# A binder surface on the Neiella TusA-family protein

## The surface being covered

The antibody sat across the open face of a small β-sheet and reached a neighbouring helix and the N-terminal loop. This patch of the target mixes greasy strand residues with lysines, an arginine and a few acids. The target was a sulfurtransferase TusA family protein from Neiella, and the binder was an antibody Fv with a heavy chain (HC) and a light chain (LC). Residues are numbered sequentially along each chain shown.

Target sequence: MNPVLFNALHLVCPEFQIQMRRHLAKQPVGQLVHIQTKAPNAERDVRLYAAHSNHKVVACQKEQTVTHIMVKIGAS

Starting design: VH: QVQLQQWGAGLLKPSETLSLTCAVYGVFYKDYIDYWIRQPPGKGLEWIGEINNAESTDYNPSLKSRVTISVDTSKNQFSLKLSSVTAADTAVYYCARLRYILSSSQFVAFVIWGQGTMVTVSS VL: DIQMTQSPSSLSASVGDRVTITCRASQSVGGQLNWYQQKPGKAPKLLIYAASNLASGVPSRFSGSGSGTDFTLTISSLQPEDFATYYCQQNYYDTVTFGQGTKLEIK

Modelled complex:
Amino acid sequence: MNPVLFNALHLVCPEFQIQMRRHLAKQPVGQLVHIQTKAPNAERDVRLYAAHSNHKVVACQKEQTVTHIMVKIGAS
Amino acid sequence: QVQLQQWGAGLLKPSETLSLTCAVYGVFYKDYIDYWIRQPPGKGLEWIGEINNAESTDYNPSLKSRVTISVDTSKNQFSLKLSSVTAADTAVYYCARLRYILSSSQFVAFVIWGQGTMVTVSS
Amino acid sequence: DIQMTQSPSSLSASVGDRVTITCRASQSVGGQLNWYQQKPGKAPKLLIYAASNLASGVPSRFSGSGSGTDFTLTISSLQPEDFATYYCQQNYYDTVTFGQGTKLEIK
């Protein structure tokens, strides 16, 4: 394993979107990033950003109130 | 339990188009990566390309001009077309699906393979 | 283009031996290196994912290590069912590359 963890459990809208985008933009191409969030609509927000930035969502599962999303960083 | 079954013509003449289909059976899930991989007799594995559930594709640069991978989500199937085949394309062709399970305590990967299809390109 | 080079290309070992197979990438693949086992006439089977994670149902005698460009698959005590060809595979970049394979035979 070795996805980089982005612990966003304390972030709510709109701060989650801002910090998520900043975090993903800093990652090298190919990196797996594990996002943990309780933000509403997080899955939609991450998928929209990934689609516009050539990243790929490779997993998304909910565990109680936490949404776990894994993104593979793509080239711009 | 997830299973992949593949089919398509196994004997082709040069210049024809190889067409294979892979069906996925079992519990459906949202995020996955579907692969086509081939293996010439007695040789190693070669990745042909992939497609995800968002229909984003990536192809082996050496094959890219001849390869199309597509998905039919209504049938839970994905397919390979390889045009203008030659004897060099003779191989066993496999489909495969990668899925991850992710939680606070888990990072698990699963890869399920089709049974393989021997494709022979004759002269 | 990323090349994955395995060493050795083939080896013979006895049941009970500790076996080590290496994989070198031509440039860094981070930690996104997988190991597969393939027996004759069968599809490959995932053994190790993300360099060091044991896949479901794989015996604990298998382990993986490494990062960047140098990776190792280890079988701590070889069993008769471990005769196979082993492949490393990177999925760090947009393209996927397999090593050329290592054939493991019993003495």

In the starting model, HC Lys30 and Asp31 paired with target Glu43 and Arg47 on the helix, and HC Asp58 paired with target Lys56. HC Tyr100, Leu102 and Phe107 covered a nonpolar area around target Val58, Ile69 and Met70. The LC lay along target Gly30, Leu32 and Lys72. Every structure here, and every call on whether binding rose or fell, is a computed prediction that no experiment has checked.

## CDR-H2 and the CDR-H3 leucine

The first candidate carried two HC substitutions, aspartate 58 to glycine and leucine 102 to glycine. Asp58 had formed a salt bridge with target Lys56. Leu102 had packed against target His34, His68, Ile69 and Met70, with a backbone hydrogen bond to Gln61. The double variant was predicted to bind the target much worse, so the parent stayed. Gly58 touched nothing steadily, and Gly102 kept only its backbone bond. HC Phe107 shifted onto His34, Ala59 and His68. Glycine has no side chain to supply either charge or nonpolar contact, which probably explains much of the loss.

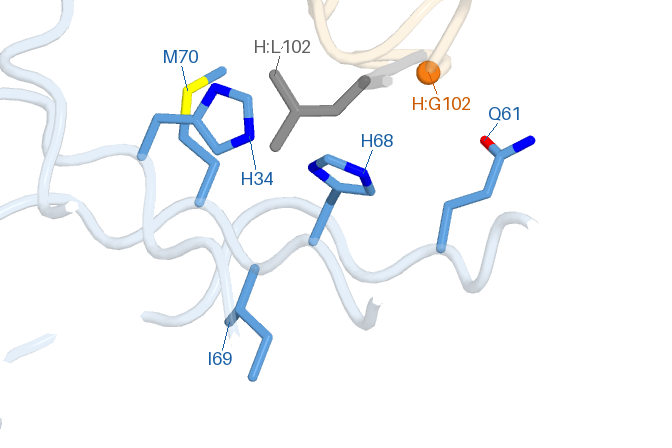
HC leucine 102 (gray) to glycine (orange), with target His34, Gln61, His68, Ile69 and Met70 in blue. These views use one predicted model apiece and draw its polar contacts as dashes; a bond that most other predictions lack is treated as absent in the text.

The next candidate paired HC aspartate 31 to phenylalanine with HC leucine 102 to phenylalanine. Asp31 had bridged to target Arg47, packed on Val58 and Ala59, and hydrogen-bonded through its side chain to the backbone of Cys60. Asp31Phe with Leu102Phe: probably a much worse binder, and not carried forward. The model gave no pose reliable enough to read contacts from. Phenylalanine cannot form a salt bridge with Arg47, a likely part of the problem, though the two changes cannot be separated.

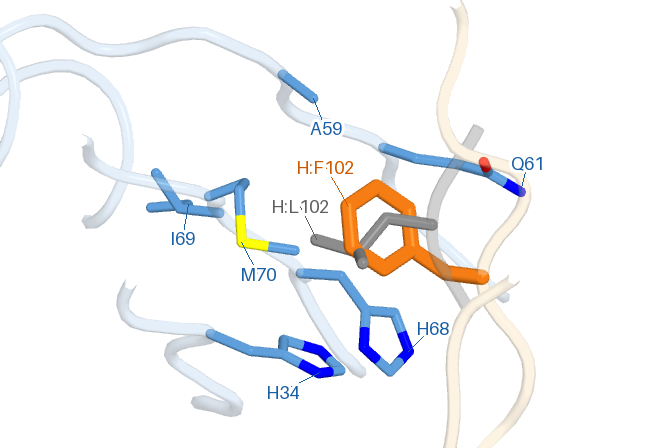
HC leucine 102 to phenylalanine, near target His34, Ala59, Gln61, His68, Ile69 and Met70.

## The LC edge and the helix

HC serine 56 to isoleucine was then combined with LC glutamine 32 to threonine. Ser56 had only brushed target Lys56. Gln32 had hydrogen-bonded through its side chain to the backbone of target Gly30 and packed on Leu32. Predicted affinity for the target after both substitutions was about unchanged, and the parent was kept. Ile56 still only grazed Lys56, and Thr32 made loose contact with Asn2, Gly30 and Leu32. HC Ile33 now packed on target Val58, which may have offset the lost hydrogen bond.

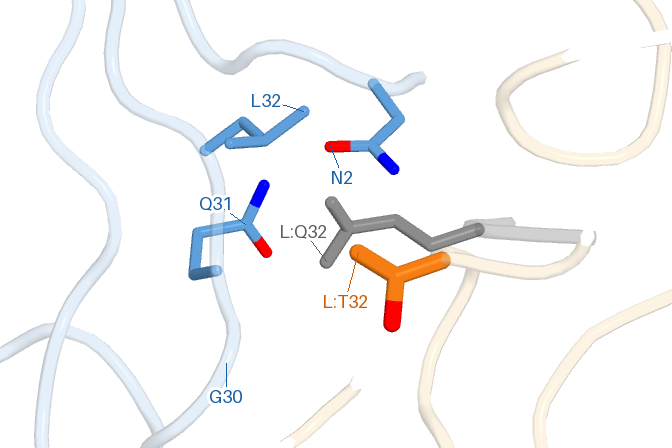
LC glutamine 32 to threonine, beside target Asn2, Gly30, Gln31 and Leu32.

Another candidate joined HC lysine 30 to isoleucine with LC glutamine 32 to methionine. Lys30 had a salt bridge with target Glu43 but also lay near the like-charged Arg47. Gln32 had the Gly30 and Leu32 contacts just described. This variant was expected to bind the target much worse, and it was dropped. Ile30 only grazed Arg47, while Met32 still packed on Leu32 without the hydrogen bond. Both new side chains were nonpolar and gave up polar partners, a plausible shared cause.

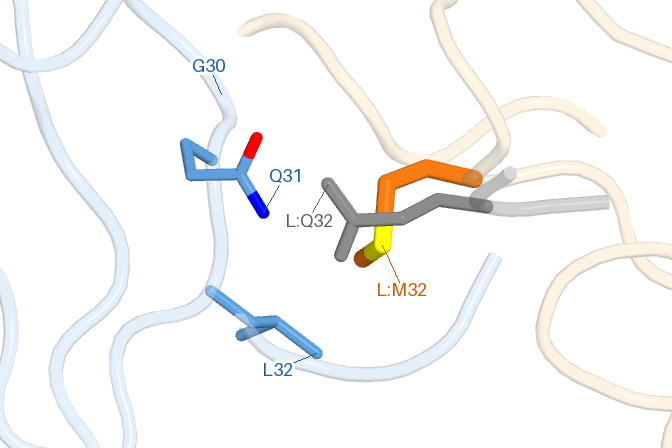
LC glutamine 32 to methionine, with target Gly30, Gln31 and Leu32.

HC aspartate 31 to methionine came next, together with LC alanine 50 to histidine. Asp31 still held its salt bridge to target Arg47, and Ala50 lay loosely against Asn2. Asp31Met with Ala50His: probably a much worse binder, leaving the parent in place. Met31 packed broadly, on Arg47, Val57, Val58, Ala59 and Cys60, and His50 gained hydrogen bonds and packing at Met1. The extra contact evidently did not compensate, perhaps because methionine carries no charge to answer Arg47.

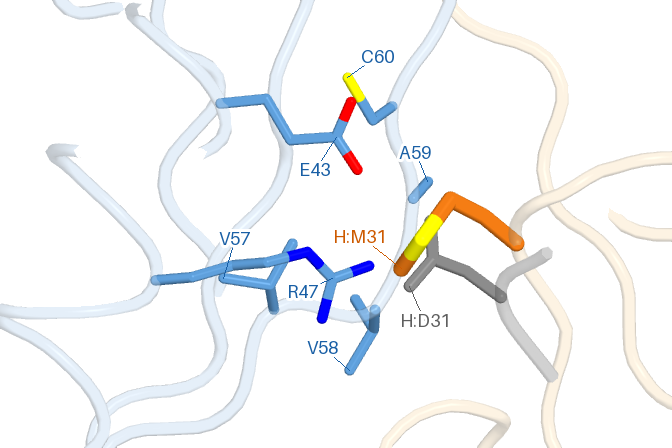
HC aspartate 31 to methionine, near target Glu43, Arg47, Val57, Val58, Ala59 and Cys60.

The following candidate changed HC aspartate 31 to tyrosine and HC phenylalanine 107 to leucine. Phe107 had packed on target Pro3 and Met70, and Asp31 had its usual contacts around Arg47. Predicted affinity was much reduced, and the parent did not change. No dependable pose emerged, so the new contacts are unknown. Tyrosine is neutral, so loss of the pairing with Arg47 is again a reasonable suspect, but Phe107 changed too.

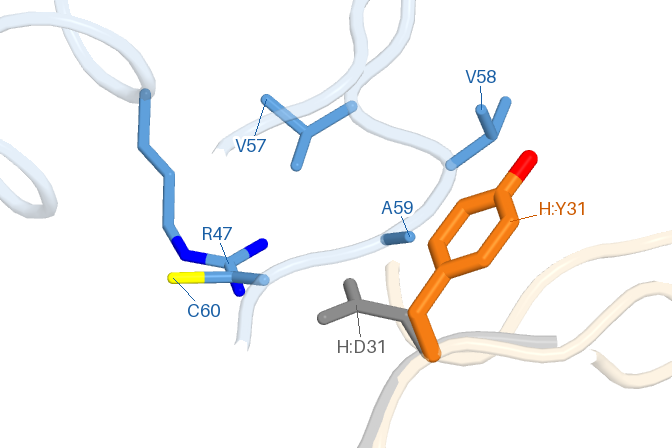
HC aspartate 31 to tyrosine, laid onto the earlier design's pose, with target Arg47, Val57, Val58, Ala59 and Cys60.

## The CDR-H3 phenylalanine and the LC loops

HC phenylalanine 107 to aspartate was tried with LC glutamine 32 to tyrosine. The old residues had packed on target Pro3 and Met70, and bonded to Gly30 beside Leu32, respectively. The pair was predicted to bind the target worse and was set aside. Asp107 hydrogen-bonded to His34 and lay against Met70, while Tyr32 gained contacts with Gln31 and Leu32. LC Tyr93 lost its backbone bond to Lys72. A charged aspartate is a poor match for the nonpolar Met70, which may have contributed.

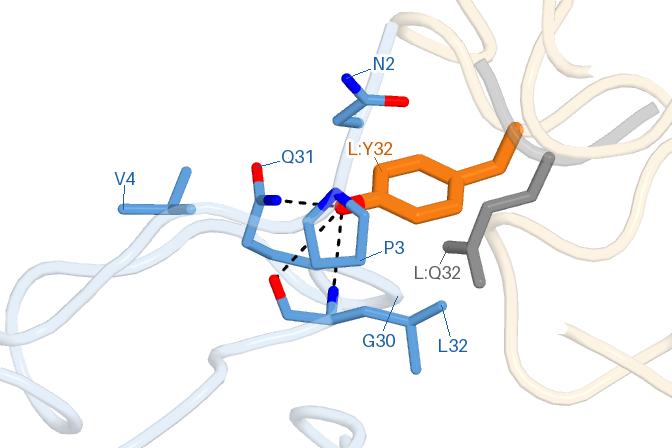
LC glutamine 32 to tyrosine, near target Asn2, Pro3, Val4, Gly30, Gln31 and Leu32.

In the next candidate, HC phenylalanine 110 became alanine and LC asparagine 91 became aspartate. Phe110 had no steady target contact, and Asn91 had a backbone hydrogen bond to target Lys72. Phe110Ala with Asn91Asp: probably a better binder, and it became the new parent. Ala110 still touched nothing on the target, and Asp91 kept the backbone bond. HC Phe107 now also packed on target Asn2, to which LC Asn53 hydrogen-bonded. A negative charge beside Lys72 is favorable in principle, but the gain cannot be assigned to either substitution.

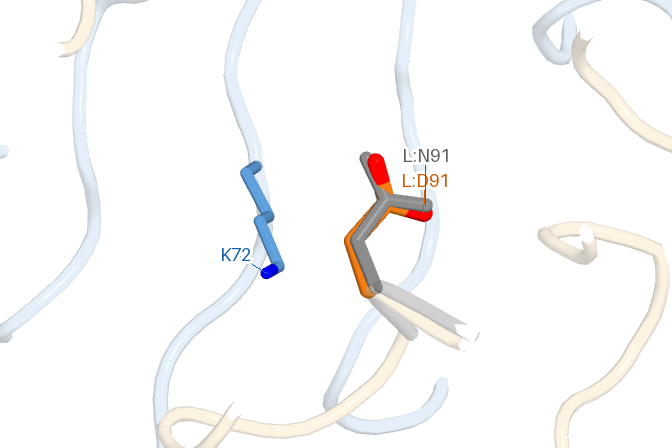
LC asparagine 91 to aspartate, beside target Lys72.

From this parent, HC serine 56 to tyrosine was combined with LC glutamine 32 to asparagine. Ser56 barely met target Lys56. Gln32 now hydrogen-bonded through its side chain to the backbones of both Gly30 and Leu32. Predicted affinity for the target was reduced, and the parent was retained. Tyr56 made no more of Lys56 than serine had, and Asn32 kept only the bond to Gly30. The shorter asparagine side chain probably reached less of the strand.

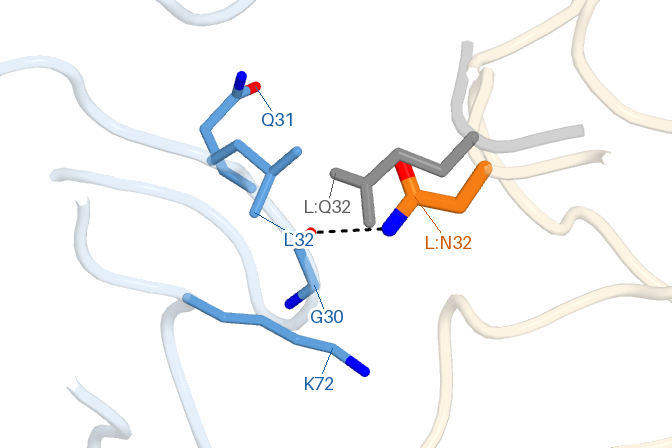
LC glutamine 32 to asparagine, with target Gly30, Gln31, Leu32 and Lys72.

HC phenylalanine 107 to isoleucine was paired with LC glycine 31 to isoleucine. Phe107 had packed on target Asn2, Pro3 and Met70, and Gly31 had lain near Met1. The double variant was expected to bind the target much worse, and the parent stood. Ile107 held Pro3 and picked up His34 but lost Met70; Ile31 packed on Asn2. The smaller, non-aromatic side chain probably covered this area less well, although the bulk added at LC 31 could also have mattered.

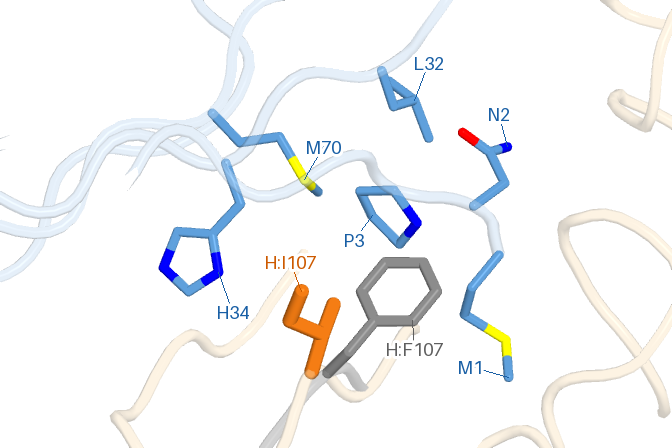
HC phenylalanine 107 to isoleucine, near target Met1, Asn2, Pro3, Leu32, His34 and Met70.

## Charges around Arg47 and Lys56

Two HC substitutions followed, aspartate 31 to glycine and tyrosine 100 to histidine. Asp31 had bridged to target Arg47, and Tyr100 had packed on Val58 and Met70 with a backbone bond to Gln61. Asp31Gly with Tyr100His: probably a much worse binder, so nothing was carried forward. The model settled on no trustworthy pose. Glycine removes the charge facing Arg47, a likely contributor, while the share owed to histidine is unknown.

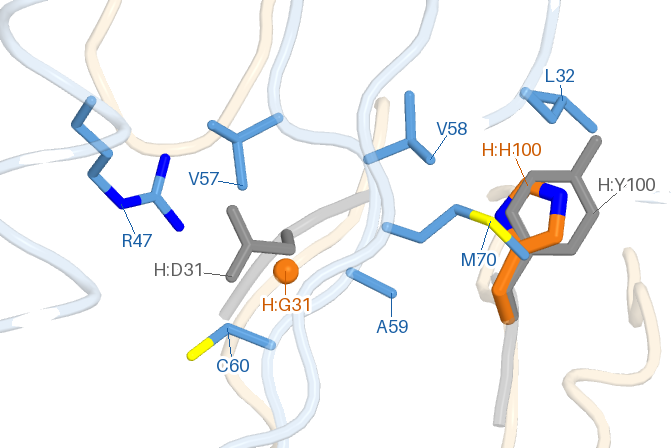
HC tyrosine 100 to histidine and aspartate 31 to glycine, with target Leu32, Arg47, Val57, Val58, Ala59, Cys60 and Met70.

HC glutamate 50 to glutamine and HC isoleucine 101 to asparagine were tested together. Glu50 had sat loosely near target Lys56, and Ile101 near Gln61. Predicted affinity was reduced, and the parent remained. Gln50 had no steady contact, Asn101 still only grazed Gln61, and the neighbouring Asp58 lost its salt bridge with Lys56. Less negative charge around this lysine is one probable reason.

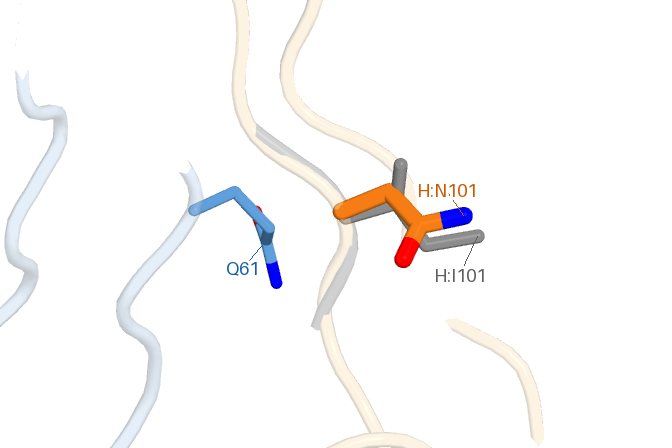
HC isoleucine 101 to asparagine, beside target Gln61.

HC lysine 30 to asparagine was joined by LC aspartate 94 to asparagine. In this parent's model Lys30 showed only its unfavorable closeness to target Arg47, and Asp94 touched nothing steadily. The variant was predicted to bind the target about as well, so the parent was kept. Neither asparagine made a steady contact, but HC Glu50 gained a salt bridge with Lys56. That, and relief of the like charges at Arg47, may have balanced the loss of Lys30.

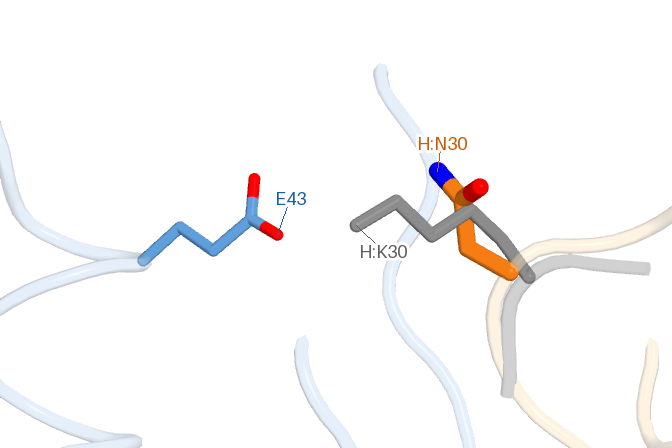
HC lysine 30 to asparagine, near target Glu43.

HC arginine 99 to glutamine then came with LC serine 52 to isoleucine. Arg99 had no steady contact, and Ser52 only skimmed target Met1. Arg99Gln with Ser52Ile: probably a neutral change, and not adopted. Neither new residue held the target. HC Tyr29 gained packing on Gln61, while Phe107 lost Asn2 and LC Ala50 lost a backbone bond to Met1. Positions with so little contact would be expected to matter little.

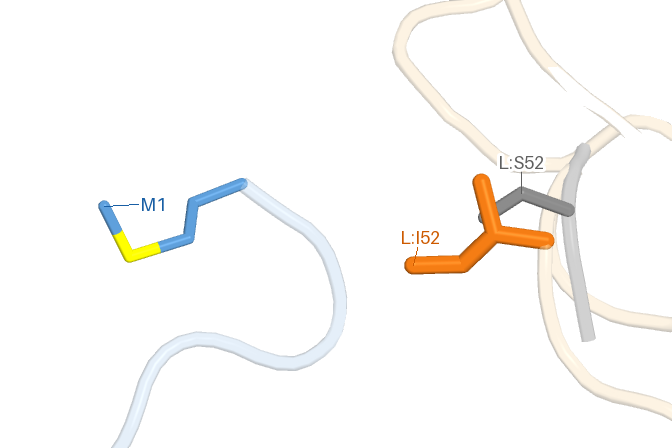
LC serine 52 to isoleucine, beside target Met1.

HC aspartate 31 to glutamate was paired with LC glycine 31 to arginine. Asp31 had its salt bridge to target Arg47, and Gly31 lay near Met1. Predicted affinity for the target was much reduced, and the parent was unchanged. Glu31 kept the salt bridge, the packing and the bond to the Cys60 backbone, while Arg31 packed on Asn2. LC Ala50 and Asn53 lost their hydrogen bonds to Met1 and Asn2. These contacts do not account for so large a drop.

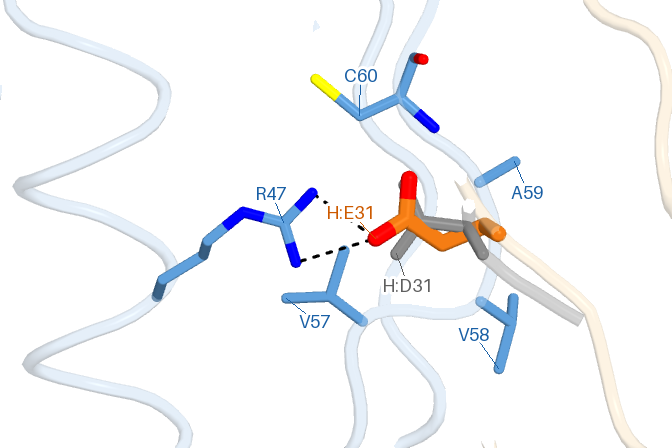
HC aspartate 31 to glutamate, with target Arg47, Val57, Val58, Ala59 and Cys60.

HC aspartate 58 to phenylalanine accompanied LC aspartate 94 to serine. Asp58 had formed a salt bridge with target Lys56, and Asp94 had no steady contact. The pair was expected to bind the target much worse and went no further. Phe58 packed on Lys56, Ser94 gained a backbone hydrogen bond to it, and HC Glu50 formed a salt bridge with it. Even so, a neutral ring probably replaced the charge of Asp58 poorly.

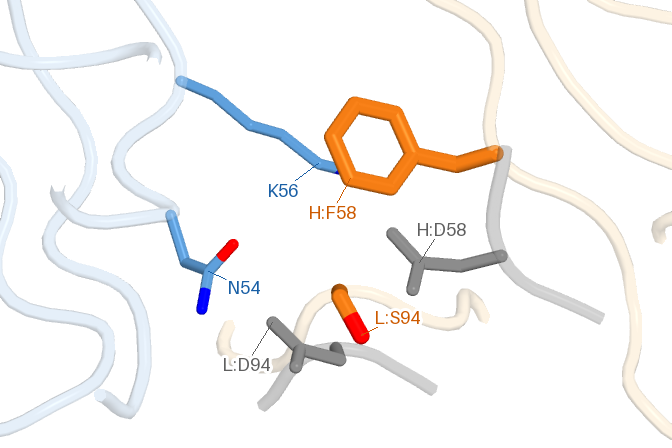
HC aspartate 58 to phenylalanine and LC aspartate 94 to serine, near target Asn54 and Lys56.

## CDR-H3 and the CDR-L3 aromatic

HC serine 105 to glycine was combined with LC tyrosine 93 to phenylalanine. Ser105 had no steady target contact, and Tyr93 had a backbone hydrogen bond to Lys72. Ser105Gly with Tyr93Phe: probably a better binder, and it replaced the parent. The pose shifted: Phe93 packed on target Val29 and Ala75, Gly105 lay loosely among His34, Gln36, Glu63 and His68, and HC Tyr100 reached Leu32. Losing the tyrosine hydroxyl may suit the nonpolar Val29 and Ala75, but the contribution of Gly105 was not isolated.

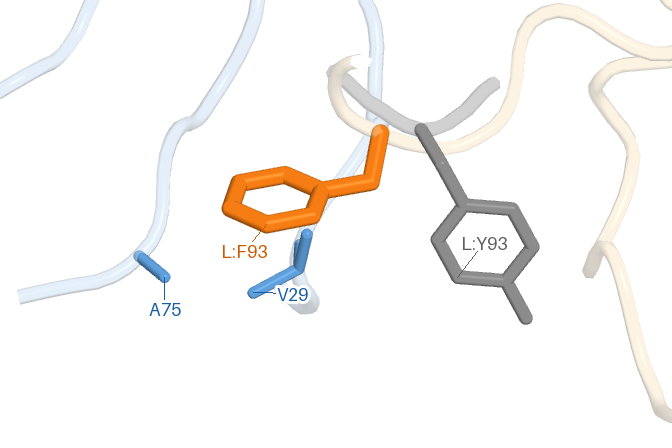
LC tyrosine 93 to phenylalanine, with target Val29 and Ala75.

This was the overall best design, predicted to bind far better than the start. It differed by HC Phe110Ala and Ser105Gly, and LC Asn91Asp and Tyr93Phe.

Final design: VH: QVQLQQWGAGLLKPSETLSLTCAVYGVFYKDYIDYWIRQPPGKGLEWIGEINNAESTDYNPSLKSRVTISVDTSKNQFSLKLSSVTAADTAVYYCARLRYILSSGQFVAAVIWGQGTMVTVSS VL: DIQMTQSPSSLSASVGDRVTITCRASQSVGGQLNWYQQKPGKAPKLLIYAASNLASGVPSRFSGSGSGTDFTLTISSLQPEDFATYYCQQDYFDTVTFGQGTKLEIK

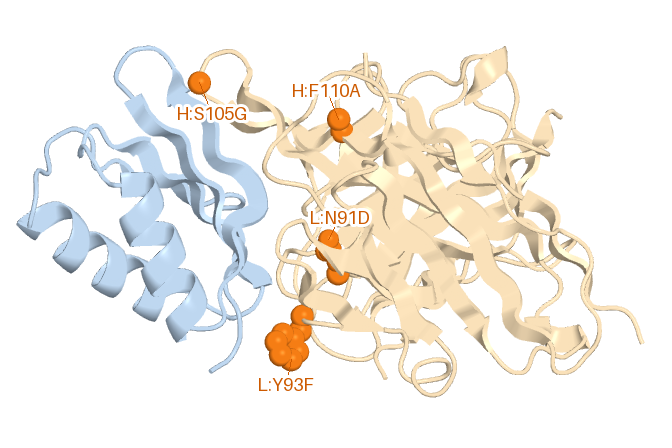
The whole final complex, with the target pale blue, the binder pale orange, and the side chains that differ from the start shown as orange spheres.

## What this surface asks of a binder

The predictions favored a negative charge at HC 58 facing target Lys56, and aspartate itself at HC 31 facing Arg47. Every candidate that altered HC 31 fell sharply, even with glutamate, though each carried a second change. They also favored leucine at HC 102 and phenylalanine at HC 107 over the nonpolar strand area; glycine or phenylalanine at the first, and leucine, isoleucine or aspartate at the second, all came in losing pairs.

At LC 32, glutamine looked safest: threonine was tolerated, while methionine, tyrosine and asparagine appeared in weaker candidates. Aspartate at LC 91 and phenylalanine at LC 93 belonged to the improved pairs, near Lys72 and against Val29 and Ala75. HC 30 tolerated asparagine in one pairing, but isoleucine appeared in a losing one. The predictions advise against trading the charges at HC 31 and 58 for greasy bulk, and urge caution about adding large side chains at LC 31. Because the substitutions came in pairs, these remain leanings rather than settled rules.